A phenylalanine on a helix of the target, a Lon N-terminal domain-containing protein from Bacteriovoracaceae, marks the binding site with an aromatic ring among charged neighbors. The 66-residue minibinder lays its first helix across this ring and the adjoining strands, while its second helix rests mainly on the strands. Nothing here rests on binding measurements: every structure and outcome is computed.

Target sequence: MKHSFPTLYLFNNVFFPQTVIPLTVNDGISKDVLLECYEQGQHLAFYHPSLRANKIGTVGRILLLEHNDDKSMTVLVQGLARVKLLIQEQHLPFPIFQVEDYFDVQDQAVILDDSVGRLHVILENWLNRHITSTKERERFLKEMNSPTRLINNLCLLVLKDVELKEIFLTSVSLSERIRMMDALLRGKAPEIEDTAMSEAIKNFERLEPDTDIKNAI

Starting binder sequence: MSRRSREERREEVREESSELRSELRVVLYMMARDGRYSSAEIKRLSSRWMRQLDEEVREAMEEVDR

Predicted starting complex, target first:
């Protein structure tokens, strides 16, 4: 489905469906757009600018909005679905993009129960280190009731590298995302057929620039 | 179309509210660890957002009871 959305750029993070994030904006134009979207119940797109040819973002809705004492605005945003940004229909006063839905391809690969189980444990351990209330941890873990919701929240909460988050956002294979996250968080290079994803994980782990004249794709 | 019982619809509203409260608590914790938000700011946001959610639940329950 093609539609047009006001688009907010995220420079330091990547937004995922089925996650919730806080955002604080200071400029008058962003405040006006967010307030209007909130009051009208209008969704908007969120996009981390990158050098990738395909521009993938997330459409979300504003759950809560607060005017802060310093005149900034804080919103709580729920991610709904991934989109591909197409034509930019407006540059000023704020960006508006035509978008289309960005779906996973039909995945014939089996998602291993053991991998999903390990990812649940990893999320629980992360929560144990960062949230002291047992009740709050248990409530949040109860909501991780699908592999998609689990992987998206792991990408948001546990990954730190924005470039790696982008790779997961743009992947169209749920089984590959599960397998790659499982391998990444266990510190092992995955044995996978997706060379691009495997190379991304290896490059992240090495953190060294490529000085070879030959390019690998 | 035949509708679900009033009690089933009330339970759905309670379940959705509980899920959102849990997500909100995790988000507030993330904001506290972020370092860009003061403790006073976190407390104020928590109070206002919880009250707003309570009001939305109340409105949803009134619609179910109508």
């Amino acid at each position: 489905m093609k539609h047009s959305f006001p688009t907010l750029y995220l420079f330091n993070n990547v937004f995922f469906p089925q996650t919730v994030i806080p955002l604080t904006v200071n400029d008058g134009i962003s405040k006006d757009v967010l307030l209007e979207c909130y009051e009208q119940g209008q969704h908007l797109a969120f996009y981390h600018p990158s050098l990738r040819a395909n521009k993938i973002g997330t459409v979300g809705r504003i759950l809560l909005l607060e005017h802060n004492d310093d005149k900034s605005m804080t919103v709580l945003v729920q991610g709904l679905a991934r989109v591909k940004l197409l034509i930019q229909e407006q540059h000023l006063p704020f960006p508006i993009f035509q978008v289309e839905d960005y779906f996973d391809v039909q995945d014939q690969a089996v998602i291993l129960d053991d991998s999903v189980g390990r990812l649940h444990v990893i999320l629980e351990n992360w929560l144990n280190r960062h949230i002291t209330s047992t009740k709050e941890r248990e409530r949040f873990l109860k909501e991780m009731n699908s592999p998609t919701r689990l992987i998206n929240n792991l990408c948001l909460l546990v990954l730190k590298d924005v470039e790696l988050k982008e790779i997961f956002l743009t992947s169209v294979s749920l089984s590959e995302r599960i397998r790659m996250m499982d391998a990444l968080l266990r510190g092992k290079a995955p044995e996978i057929e997706d060379t691009a994803m495997s190379e991304a994980i290896k490059n992240f782990e090495r953190l060294e620039p490529d000085t070879d004249i030959k390019n690998a794709i | 179309m035949s509708r679900r019982s009033r009690e089933e619809r009330r339970e759905e509203v309670r379940e959705e509210s509980s899920e959102l409260r849990s997500e909100l608590r995790v988000v507030l914790y993330m904001m506290a660890r972020d370092g860009r938000y003061s403790s006073a700011e976190i407390k104020r946001l928590s109070s206002r957002w919880m009250r707003q959610l309570d009001e939305e639940v109340r409105e949803a329950m009134e619609e179910v009871d109508r």

Each mutant is made from, and compared with, the best design so far.

## Mutant 1: E15I

E15I, in the binder's first helix, ranks about level with the starting design. Neither glutamate nor isoleucine makes steady contact with the target in this comparison, which may explain the indifference. E15 stays.

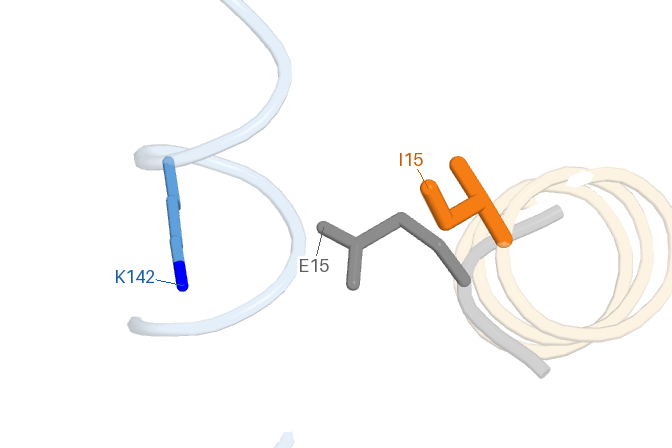
E15I is shown with the old side chain in gray, the new one in orange and target K142 in blue. Dashes in these pictures mark polar contacts in a single prediction; the text goes by what most predictions agree on, which may be fewer bonds.

## Mutant 2: R33K

R33K is predicted to be tolerated, without advantage. Near the end of the first helix, arginine only grazes target R129 and H130, while lysine settles against H130. Both are long and positive, so little changes chemically, and R33 remains.

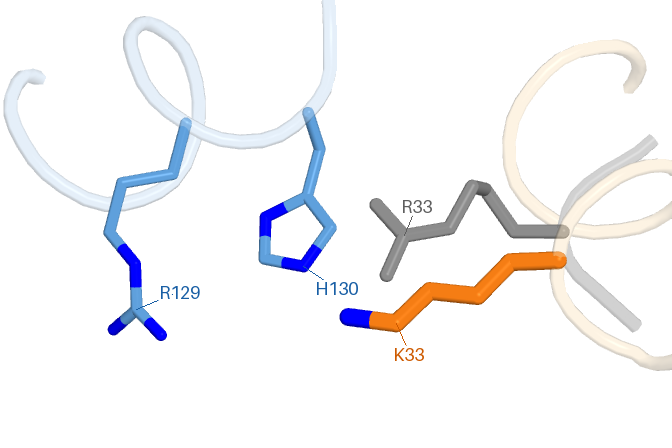
R33K is shown beside target R129 and H130.

## Mutant 3: V26M

V26M leaves the ranking essentially unchanged. Valine in the first helix touches the target's phenylalanine, F140, and the longer methionine also reaches target L127 and I131. The cost of ordering a flexible side chain may offset the added contact. V26 is retained.

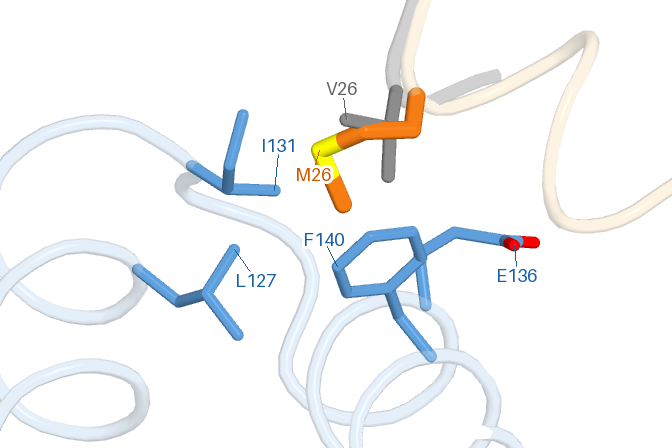
V26M appears with target L127, I131, E136 and F140.

## Mutant 4: L45I

L45I, in the second helix, is computed to be neutral and is not kept. Leucine lies against target E66, but the mutant cannot be placed reliably, so its contacts offer no explanation.

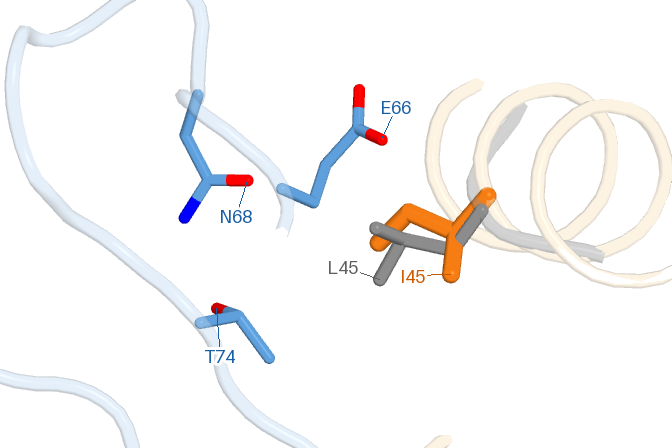
L45I is shown near target E66, N68 and T74.

## Mutant 5: S22A

S22A ranks higher and becomes the best design so far. Serine in the first helix touches target R139, whereas alanine nestles among E136, R139 and F140. Binder E19 also gains a salt bridge to target R139, and binder M30 reaches target I21. Alanine favors helices and has no hydroxyl to desolvate, which probably suits this close approach.

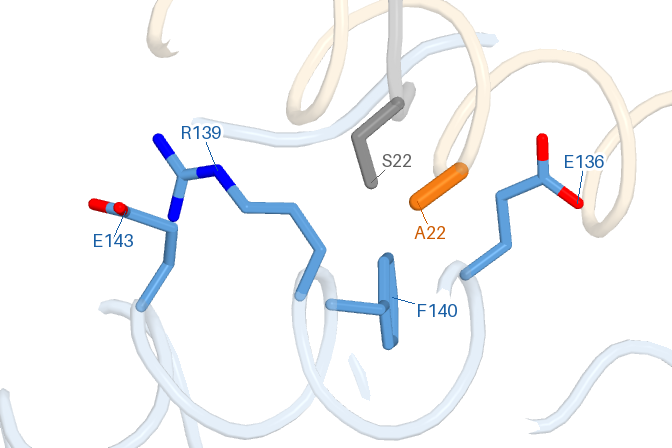
S22A appears with target E136, R139, F140 and E143.

## Mutant 6: R33F

R33F is predicted to bind worse and is dropped. In the best design so far, arginine hydrogen-bonds to the backbone of target L157. Phenylalanine instead contacts target W126, F140, L157, I192 and M197, but the binder shifts, and its E15 and E19 lose their hold on target R139. The new hydrophobic contacts seem to come at the expense of those further along the helix.

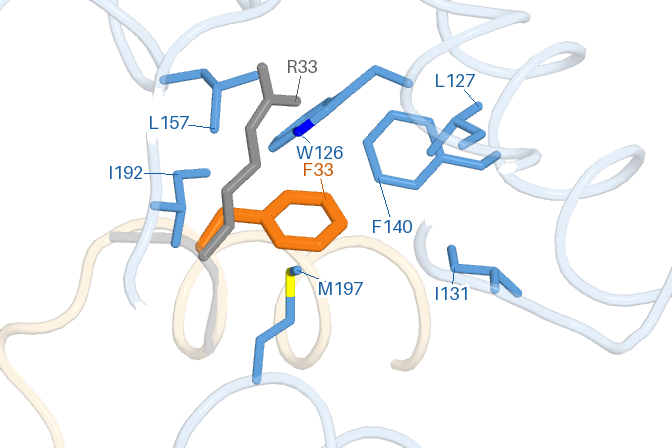
R33F is shown with target W126, F140, L157, I192 and M197, the old binder overlaid on the new pose.

## Mutant 7: R21W

R21W is computed to be strongly unfavorable, so R21 stays. This first-helix arginine merely brushes target E136, and the mutant's placement is uncertain. The contacts do not account for so large a loss.

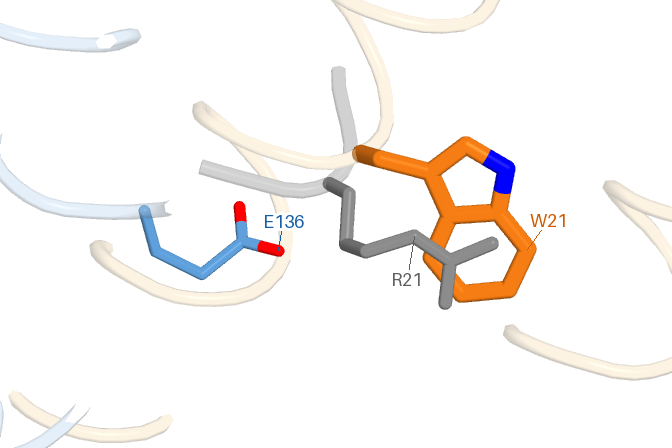
R21W is shown beside target E136.

## Mutant 8: E19F

E19F is predicted to bind far better and is carried forward with S22A. The first-helix glutamate forms a salt bridge with target R139 but sits close to the like charge of E143. Phenylalanine still touches both and extends to target F140, M144 and R149. Relief of repulsion and a broader nonpolar contact probably outweigh the lost salt bridge, since even charged residues offer aliphatic stems for a ring to lean on.

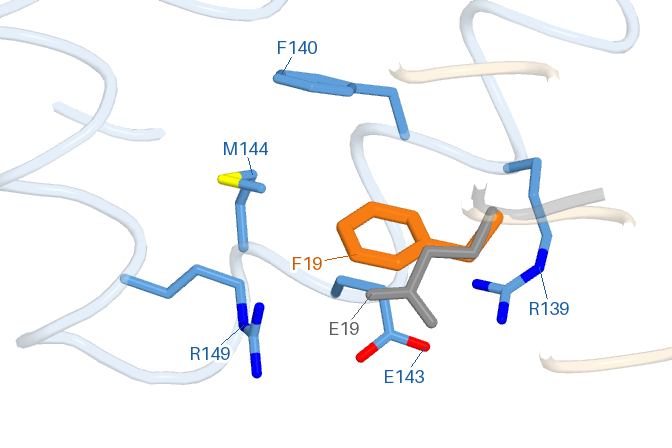
E19F appears among target R139, F140, E143, M144 and R149.

## Mutant 9: L45Y

With L45Y, the ranking hardly moves, and leucine is retained. Tyrosine preserves the contact with target E66 and adds a hydrogen bond to N68. Binder W49 gains a hydrogen bond to target E66 but leaves T74, and binder R33 loses its bond to target L157. The gains and losses may cancel.

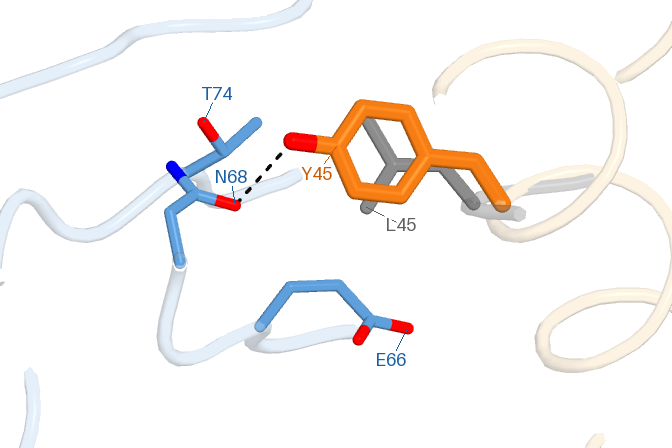
L45Y is shown with target E66, N68 and T74.

## Mutant 10: E23V

E23V ranks lower and is set aside. Both side chains touch target V20 and F140 from the first helix, so the cost appears to lie elsewhere: binder F19 loses target M144 and R149, and binder E15 loses a salt bridge to target K142.

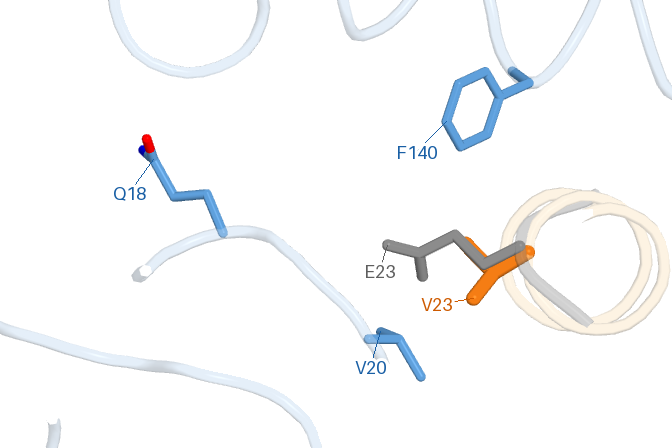
E23V appears beside target Q18, V20 and F140.

## Mutant 11: E23Y

E23Y is predicted to be damaging, so E23 stays. Tyrosine keeps the contacts with target V20 and F140, reaches T19, and hydrogen-bonds to N153 and the V20 backbone. However, the binder moves, and its E15 loses salt bridges to target R139 and K142. Both replacements of E23 thus seem to unsettle contacts earlier in the helix.

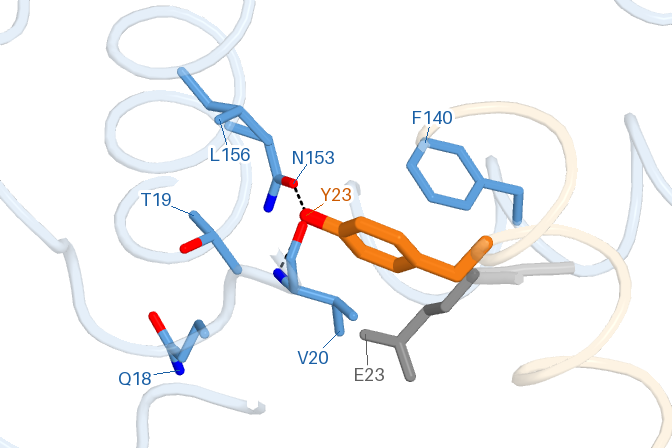
E23Y is shown with target T19, V20, F140 and N153.

## Mutant 12: Y37F

Y37F ranks far lower and is discarded. From the loop between the binder's helices, tyrosine hydrogen-bonds to target T24, whereas phenylalanine only skims T24 and T74. The pose changes, and binder F19 and A22 lose some of their contacts. Because only a hydroxyl is removed, its hydrogen bond probably helps position the whole binder.

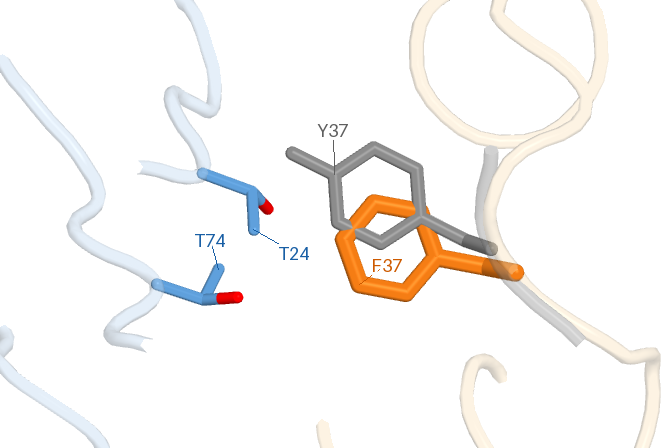
Y37F appears with target T24 and T74, the old binder overlaid on the new pose.

## Mutant 13: R25Y

R25Y is computed to make little difference and is not adopted. The first-helix arginine forms a salt bridge with target E136, while tyrosine rests against target S133, E136 and I213. These contacts, with a new hydrogen bond from binder S18 to target R139, may compensate for the lost charge pair.

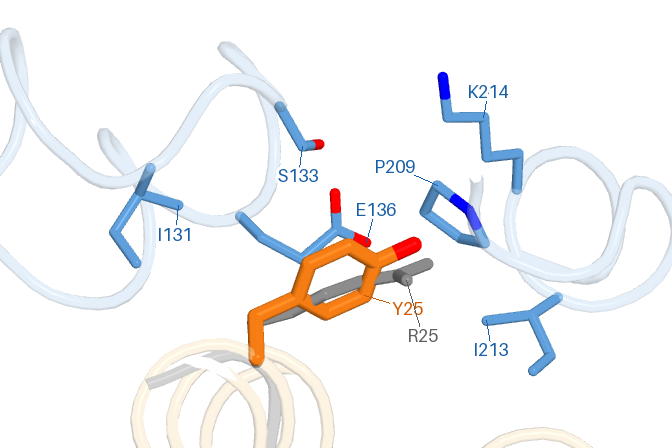
R25Y is shown with target S133, E136 and I213, the old binder superimposed on the new pose.

## Mutant 14: Y29E

Y29E is predicted to be advantageous and joins S22A and E19F. Tyrosine in the first helix contacts target W126, H130, I131 and I213, with a hydrogen bond to H130. Glutamate keeps I131 and hydrogen-bonds to both the backbone and side chain of T132, in a target loop.

The binder shifts, so that its S18 gains a hydrogen bond to target R139 while its R25 loses the salt bridge to target E136. A carboxylate is a good hydrogen-bond acceptor, and its fit to the loop plausibly explains the gain.

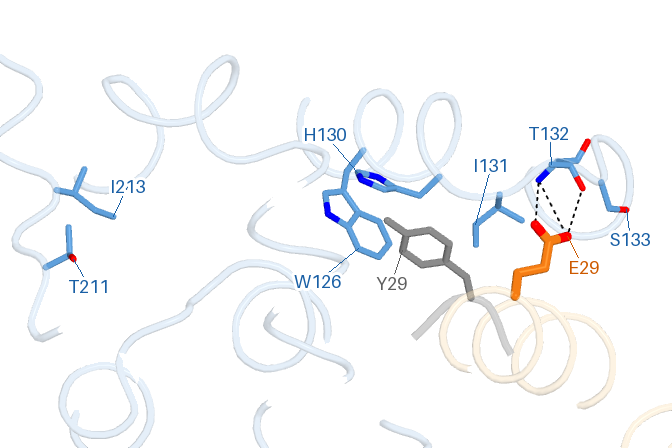
Y29E appears with target W126, H130, I131, T132 and I213.

## Mutant 15: S18R

S18R is predicted to bind far worse and is rejected. The first-helix serine hydrogen-bonds to target R139, whereas arginine brings a positive charge up against it. Binder E15 also loses its backbone hydrogen bond to that residue. Repulsion and lost bonds are the likely causes.

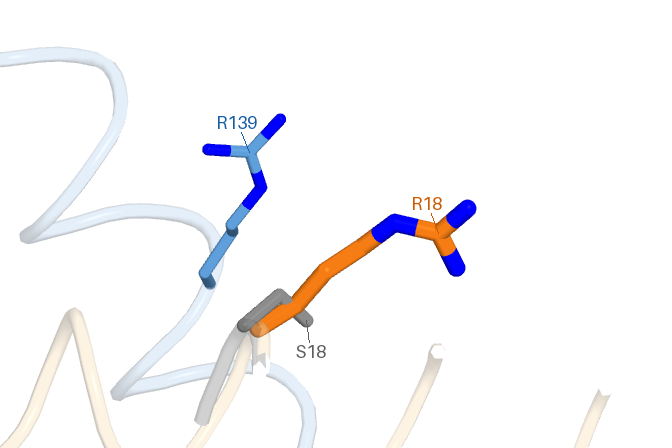
S18R is shown beside target R139.

## The resulting design

The best design overall is mutant 14, which combines E19F, S22A and Y29E. It ranks far higher than the start, and its interface is predicted with confidence.

Final binder sequence: MSRRSREERREEVREESSFLRAELRVVLEMMARDGRYSSAEIKRLSSRWMRQLDEEVREAMEEVDR

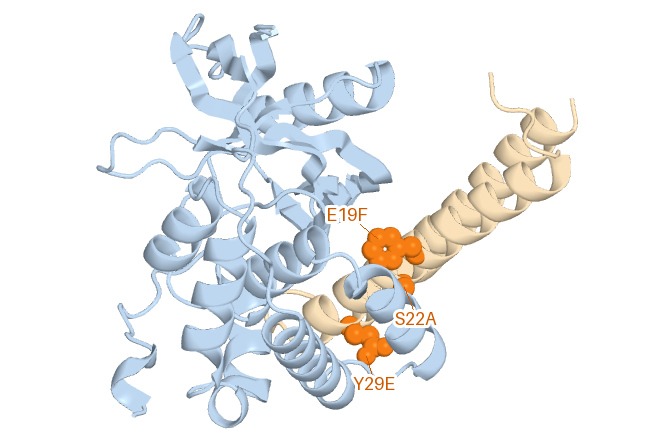
The final complex shows the target in pale blue and the binder in pale orange, with the side chains of E19F, S22A and Y29E as orange spheres.

Against the target helix bearing R139 and F140, the predictions favor a binder with a small polar residue at 18, phenylalanine at 19 and alanine at 22. They also favor glutamate at 23, glutamate at 29 for the target's T132 loop, and tyrosine at 37, whose hydroxyl reaches target T24. In the modelled complex, binder V27 and W49 cover the target's strands, and binder R44 and R48 pair with target E66, although no mutant tests these positions.

The predictions disfavor a positive charge at binder position 18, tryptophan at 21 and loss of the hydroxyl at 37. They also weigh against aromatic rings at 23 or 33, which gain local contacts while the binder loses others around target R139.